# Nanobody Design Against a Tetratricopeptide Repeat Protein

The target was a tetratricopeptide repeat protein from Pseudomonadota: MRQVLEKLLQDGKDDALLRFTLGSICLQEADLETALAHVERAIAFDPDYSAAWKLRGAILHKLARFEEAIQVWREGRAVAERKGDLQAAKEIGVFLKRLERQCIAANRND

The starting nanobody, numbered sequentially along its chain, was: QVQLQESGGGLVQAGGSLRLSCAASGSISSSAIWGWYRQAPGKQREFVAISRGTFTDAAGSVKGRFTISRDNAKNTVYLQMNSLEPEDTAVYYCNVFTRRGAYWGQGTQVTVSA

Predicted starting complex, target first:
Amino acid sequence: MRQVLEKLLQDGKDDALLRFTLGSICLQEADLETALAHVERAIAFDPDYSAAWKLRGAILHKLARFEEAIQVWREGRAVAERKGDLQAAKEIGVFLKRLERQCIAANRND
Amino acid sequence: QVQLQESGGGLVQAGGSLRLSCAASGSISSSAIWGWYRQAPGKQREFVAISRGTFTDAAGSVKGRFTISRDNAKNTVYLQMNSLEPEDTAVYYCNVFTRRGAYWGQGTQVTVSA
């Protein structure tokens, strides 16, 4: 599937859904940097794509890029709230609170 | 939430045919990406076929034997499997990628006897 969808990118069939789909597939394959690049393109195509914001933060978190994950999830929660995607906003909020507390505690100990 | 239900699996002799169906519980955009995957015992799940709009493709090992198709009015994707071989024995899963996320079926067993 991945290689076929990558051919579609080369043929000019690029859009937010294709990029989000490739981001999800790359994450499942643990190709985290490629996953991040695709989901960033999905957001560039549609900045109101709540699922893409949530996915971007999850990829950054799995990369241990925690300060970036916090920034992305703050923006993603704002997007989800503006779009009325209350479930996405709630999910992002839980992940964000947990990560913020971890980062504050880590800074205090070091 | 979208639920996917596969049907049409079963036991078939080598050289035979089966048609798998996968129906979604709700409306699926015509731009959604549908796929079929399979998992044989002790193996990783592998790609079988993909459909997006009018675009379709299949894995090299099944190309020319398996055909994906869809009926947008029924929110259903199909896998026509011809010239089945014992190596095609697996649990077959459908999935769909939508703007809200990925959804997977529970799978249907296909067993091809010699």

All structures and binding effects described here were predicted by computation, not measured in a laboratory.

## 1. Position 55

The first variant had serine in place of Phe55, a CDR2 residue that lay against the target's helical Val4 and Leu8. This mutation was predicted to weaken affinity. No reliable binding pose emerged, probably because serine was too small and polar to cover these hydrophobic side chains. The starting design remained the reference, the best design so far.

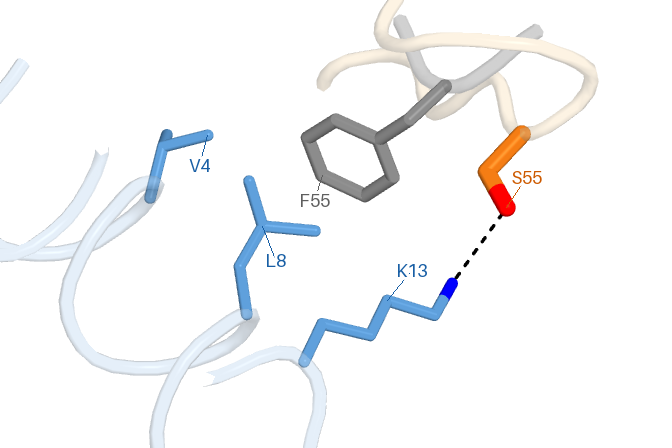
Serine in place of Phe55 near target Val4, Leu8 and Lys13, with the old side chain gray, the new one orange and target residues blue. Dashes in these pictures mark polar contacts in a single prediction; the text follows the consensus of the predictions, so the two can differ.

## 2. Position 98

Aspartate was put in place of Thr98, in CDR3, which grazed the target's Leu17, Phe20 and Tyr49. Applied to the reference, the mutation was predicted to be binding-neutral. Aspartate brushed the same residues, suggesting room for a small polar side chain. The reference was kept.

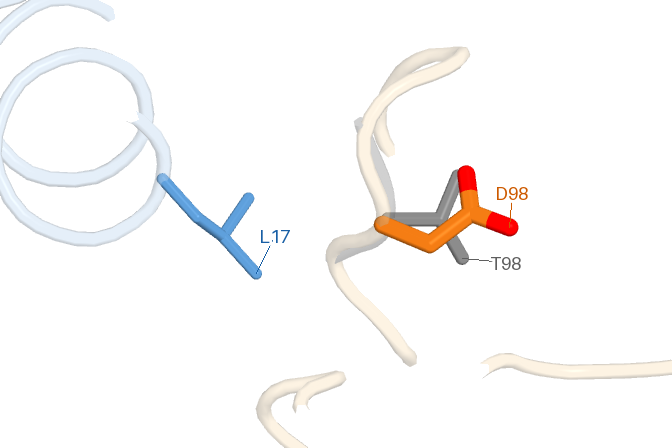
Aspartate in place of Thr98, with target Leu17.

## 3. Position 33

This variant had aspartate in place of Ile33, in CDR1, which rested on the target's helical Leu5 and Thr21. Predicted engagement with the target faded sharply. The variant could not be placed with confidence and was discarded. Burying a charge against a largely nonpolar surface probably cost too much.

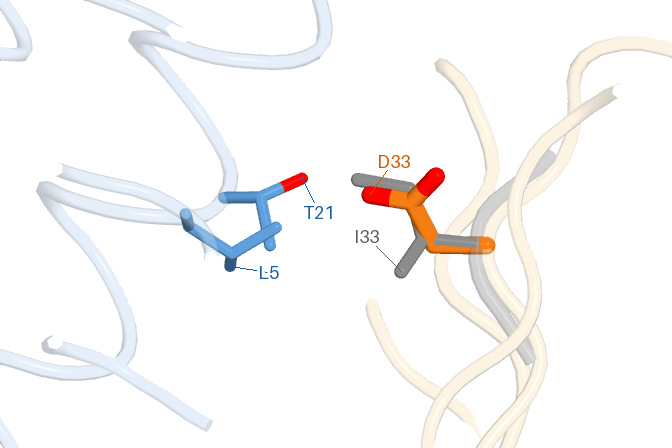
Aspartate in place of Ile33, laid onto the earlier pose, with target Leu5 and Thr21.

## 4. Position 53

Aspartate was introduced in place of Gly53, a CDR2 residue without lasting target contact. In the model, this enhanced recognition of the target, and the variant became the reference. Asp53 also stayed clear of the target, so contacts did not explain the gain.

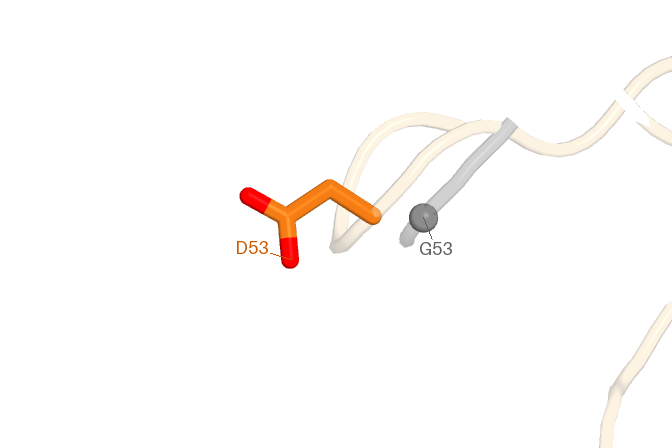
Aspartate in place of Gly53, with no target residue close enough to draw.

## 5. Position 29

Phenylalanine went in place of Ser29, in CDR1, which likewise lay outside the interface. The variant was predicted to bind more strongly and became the reference. Phe29 formed no persistent contact, but others rearranged: the binder's Ile33, for example, traded target Leu5 for Leu17. An indirect effect on the loop was plausible.

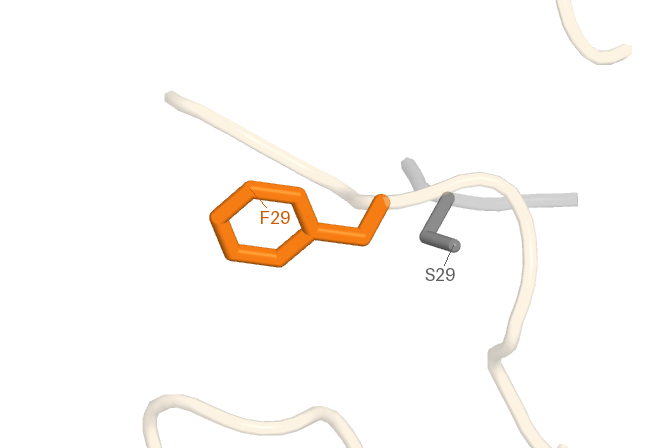
Phenylalanine in place of Ser29, with no target residue close enough to draw.

## 6. Positions 55 and 98

This variant combined isoleucine in place of Phe55 with methionine in place of Thr98. Phe55 had covered target Val4 and Leu8, while Thr98 now made a backbone hydrogen bond to target Tyr49. The pair greatly weakened predicted affinity and was dropped. No dependable pose was found, and either the lost ring or the longer side chain at 98 could have been responsible.

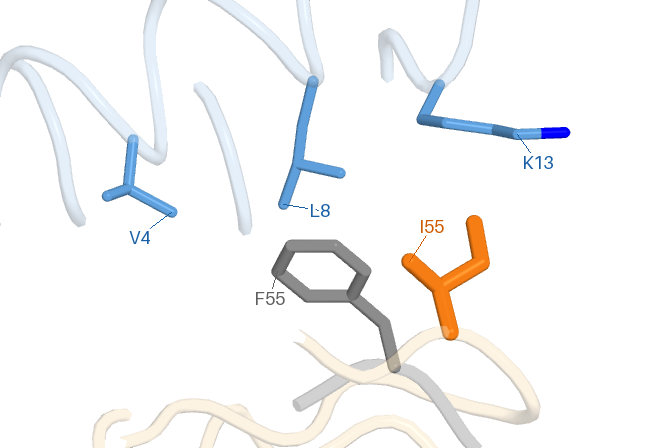
Isoleucine in place of Phe55, with target Val4, Leu8 and Lys13.

## 7. Position 102

Glutamate was tried in place of Ala102, in CDR3, which lightly touched target Phe20. The mutation was computed to leave binding about unchanged, and the reference stood. Glu102 hydrogen-bonded to target Gln28, and the binder's Arg100 paired with target Asp85. Losses, including that between the binder's Phe97 and target Ser24, may have offset these gains.

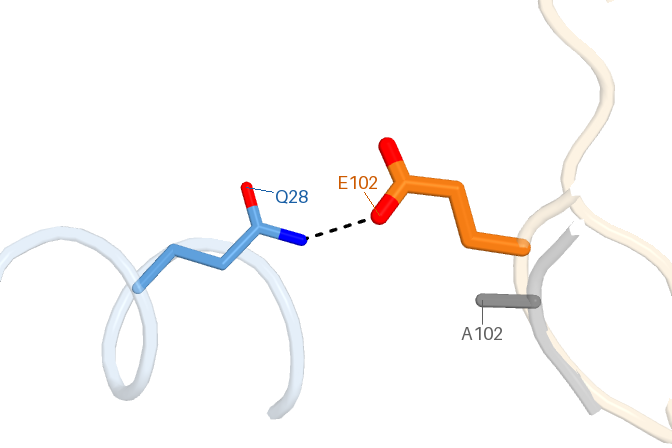
Glutamate in place of Ala102, with target Gln28.

## 8. Position 98

Leucine was put in place of Thr98, whose backbone bonded to target Tyr49. Modelled engagement declined, and the variant was rejected. Leu98 lost that bond and only skimmed target Leu17, Phe20 and Tyr49, while the binder's Ile33 left target Thr21. Since aspartate had been tolerated, extra hydrophobic bulk seemed a poor fit here.

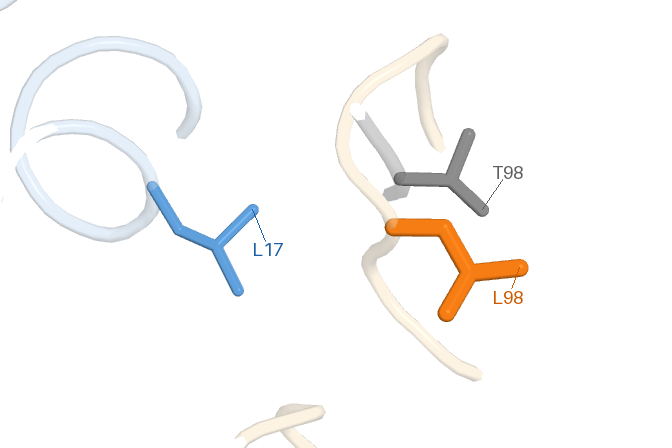
Leucine in place of Thr98, with target Leu17.

## 9. Position 35

This variant had leucine in place of Gly35, in CDR1, which scarcely reached the target's N-terminal Met1. According to the model, recognition improved, making this the reference. Leu35 settled against Met1, probably filling space that glycine had left empty. The binder's Ile33 also gained contact with target Leu18, and its Ala102 with target Phe20.

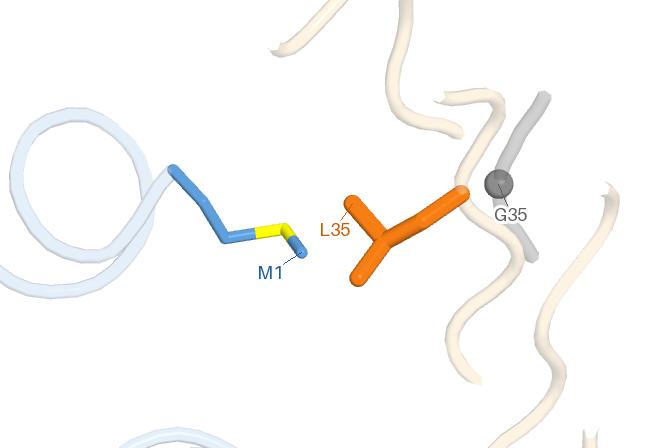
Leucine in place of Gly35, with target Met1.

## 10. Positions 35 and 102

Glycine in place of Leu35 was combined with proline in place of Ala102; the old residues had contacted target Met1 and Phe20, respectively. The variant was expected to bind far less strongly and was discarded. Neither new residue held the target, and the pose shifted. The reversion presumably surrendered leucine's benefit, and proline may also have distorted CDR3.

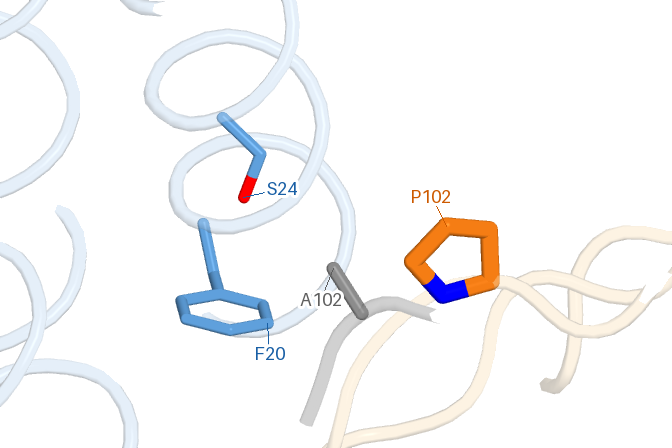
Proline in place of Ala102, with target Phe20 and Ser24.

## 11. Positions 31 and 55

This variant had glutamate in place of Ser31, in CDR1, and tryptophan in place of Phe55. Ser31 had grazed target Leu17, and Phe55 now lay on target Leu8. Together they improved predicted affinity and were carried into the new reference.

Glu31 rested against Leu17, and Trp55 spanned target Val4 and Leu8. Salt bridges also joined the binder's Arg45 and Asp57 to target Glu29 and Lys7, respectively. Both larger side chains plausibly covered more hydrophobic surface, but their contributions could not be separated.

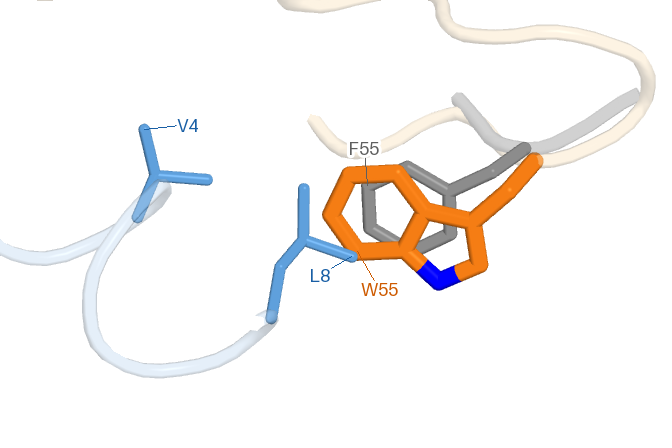
Tryptophan in place of Phe55, with target Val4 and Leu8.

## 12. Position 99

Valine was put in place of Arg99, in CDR3, which formed a salt bridge with Asp46 and leaned on Tyr49, both in a target loop. Applied to the reference, it disfavored modelled binding and was not kept. Val99 only brushed target Leu17, Tyr49 and Ala51, evidently lacking arginine's reach and charge.

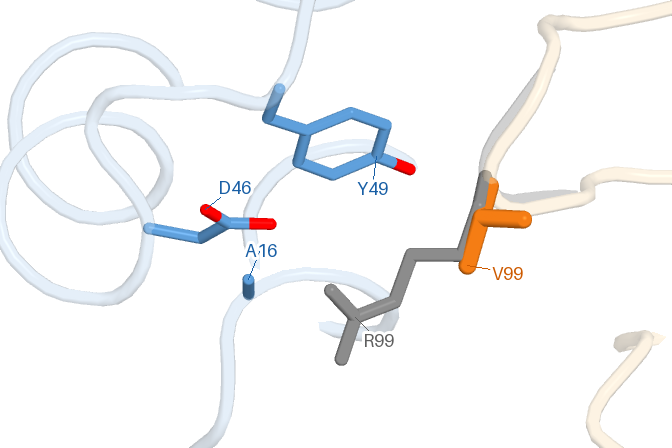
Valine in place of Arg99, with target Ala16, Asp46 and Tyr49.

## 13. Positions 31 and 33

Tyrosine in place of Glu31 accompanied histidine in place of Ile33. Both old residues had touched target Leu17, and Ile33 also met Leu18 and Thr21. Predicted engagement fell steeply, so the reference stayed.

These contacts survived, and His33 even added a hydrogen bond to Thr21, although the binder's Ile50 and Asp57 lost their target partners. Histidine may have been too polar for this patch, as aspartate had seemed, but tyrosine could have shared the blame.

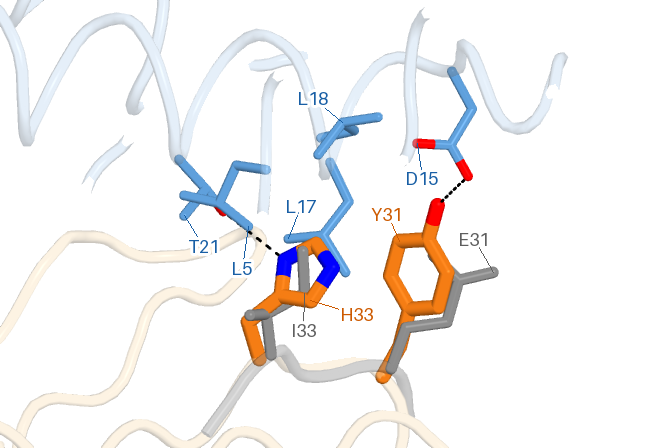
Histidine in place of Ile33 and tyrosine in place of Glu31, with target Leu5, Asp15, Leu17, Leu18 and Thr21.

## 14. Positions 98 and 100

This variant had tyrosine in place of Thr98 and glycine in place of Arg100, both in CDR3. Thr98 had bonded through its backbone to target Tyr49, and Arg100 had skirted target Ala51 and Asp85. In the model, the pair impaired recognition and was rejected.

Tyr98 kept the bond, while Gly100 merely grazed Ala51. The binder's Arg99 came near target Lys83, so charge repulsion may have contributed, as may tyrosine's bulk or glycine's flexibility.

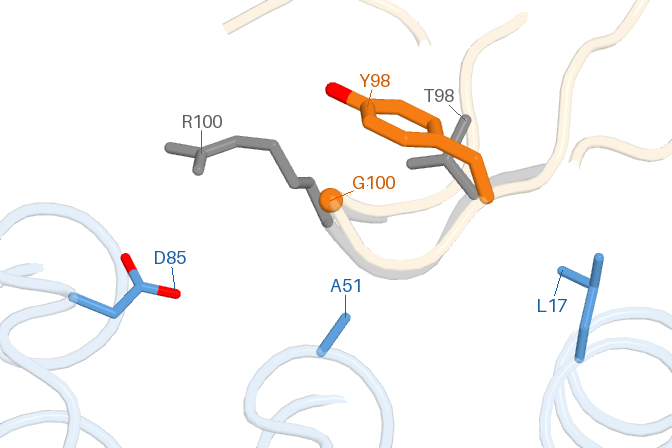
Tyrosine in place of Thr98 and glycine in place of Arg100, with target Leu17, Ala51 and Asp85.

## 15. Positions 55 and 100

Arginine in place of Trp55 was paired with tyrosine in place of Arg100. Trp55 had covered target Val4 and Leu8, while Arg100 lay loosely by target Ala51 and Asp85. The variant was predicted to bind less strongly and was dropped.

Arg55 made only glancing contact with target Leu8 and Asp11, and Tyr100 with Ala51. The salt bridges to target Glu29 and Lys7 disappeared. Losing the aromatic cover was a plausible cause, though it was not isolated.

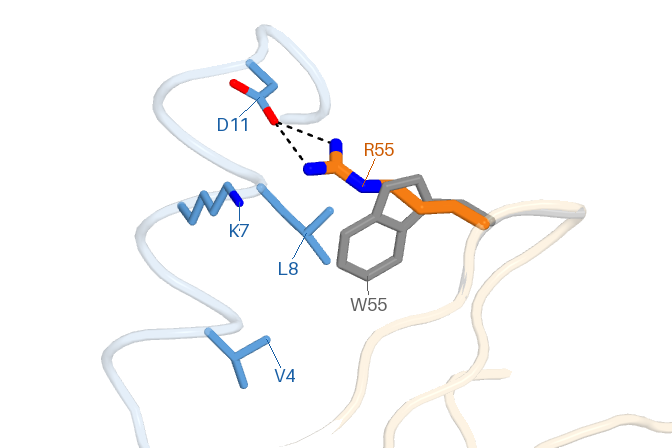
Arginine in place of Trp55, with target Val4, Lys7, Leu8 and Asp11.

## 16. Position 35

Valine was tried in place of Leu35, which by now only grazed target Ile25. This weakened predicted affinity, and leucine was retained. Val35 contacted target Met1, but the salt bridges to target Glu29 and Lys7 were lost. Leucine's greater length may have seated the binder better than valine or glycine, though its direct contacts did not show why.

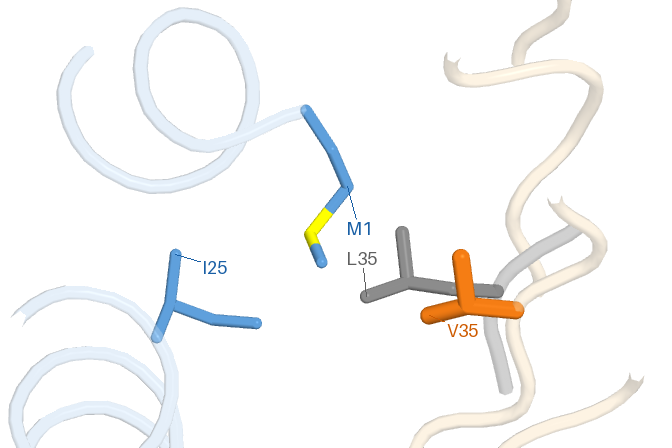
Valine in place of Leu35, with target Met1 and Ile25.

## 17. Position 102

Leucine was put in place of Ala102, which sat against target Phe20. Applied to the reference, it strongly disfavored computed binding and was rejected. Leu102 left Phe20 and only skimmed target Ser24 and Gln28, from which the binder's Phe97 and Trp104, respectively, disengaged. Branched bulk probably crowded this helix face, whereas the flexible glutamate tried earlier had found a polar partner.

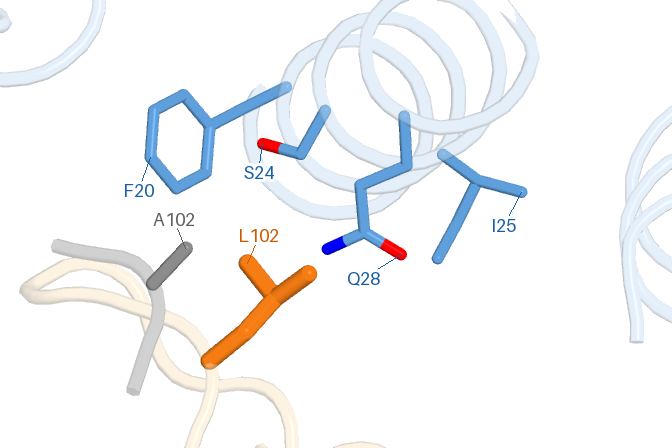
Leucine in place of Ala102, with target Phe20, Ser24, Ile25 and Gln28.

## 18. Position 52

This variant had valine in place of Arg52, in CDR2, which formed a salt bridge with Asp15 in a target loop. Predicted engagement faded markedly, and the reference was kept. Val52 contacted target Leu8 and Lys13, and the binder's Asp53 paired with Lys13. These gains apparently could not replace the Asp15 bridge and the lost contacts with target Val4 and Glu29.

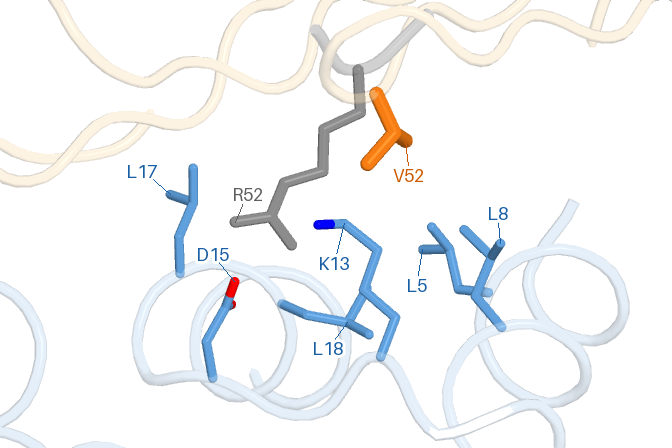
Valine in place of Arg52, with target Leu5, Leu8, Lys13, Asp15, Leu17 and Leu18.

## The final design

Variant 11 was the best overall, carrying Phe29, Glu31, Leu35, Asp53 and Trp55. Its interface was confidently modelled, and its predicted binding far exceeded that of the starting design.

Its sequence was: QVQLQESGGGLVQAGGSLRLSCAASGSIFSEAIWLWYRQAPGKQREFVAISRDTWTDAAGSVKGRFTISRDNAKNTVYLQMNSLEPEDTAVYYCNVFTRRGAYWGQGTQVTVSA

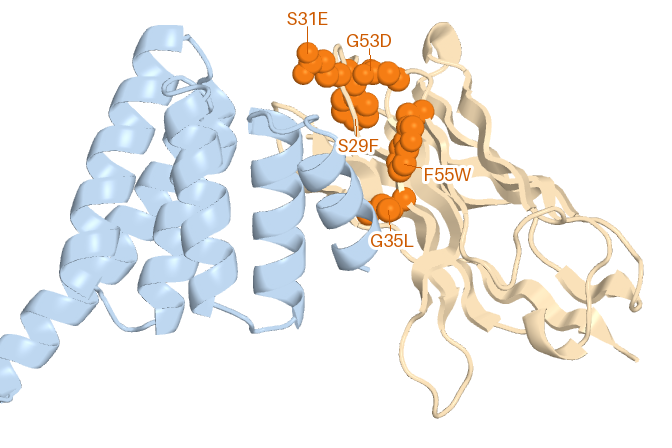
The final complex, with the target pale blue, the binder pale orange and side chains that differ from the start as orange spheres.

## What the predictions favored

The predictions favored nonpolar cover for the target's helices: a large aromatic at binder position 55 over Val4 and Leu8, and isoleucine at 33 against Leu17, Leu18 and Thr21. Leucine was preferred at 35, and compact alanine suited 102, beside target Phe20. The binder's Tyr37, Phe47, Ile50, Phe97 and Trp104 completed this surface but were never varied.

Among charged residues, the predictions favored arginine at 52 and 99, facing target Asp15 and Asp46. Salt bridges from the binder's Arg45 and Asp57 to target Glu29 and Lys7 accompanied the best design. Phe29 and Asp53 helped without steady contacts, while Glu31 was supported only jointly with Trp55.

The predictions argued against polar residues at 33 and 55, bulky hydrophobic ones at 98 and 102, and replacing Arg52 or Arg99 with a short nonpolar side chain.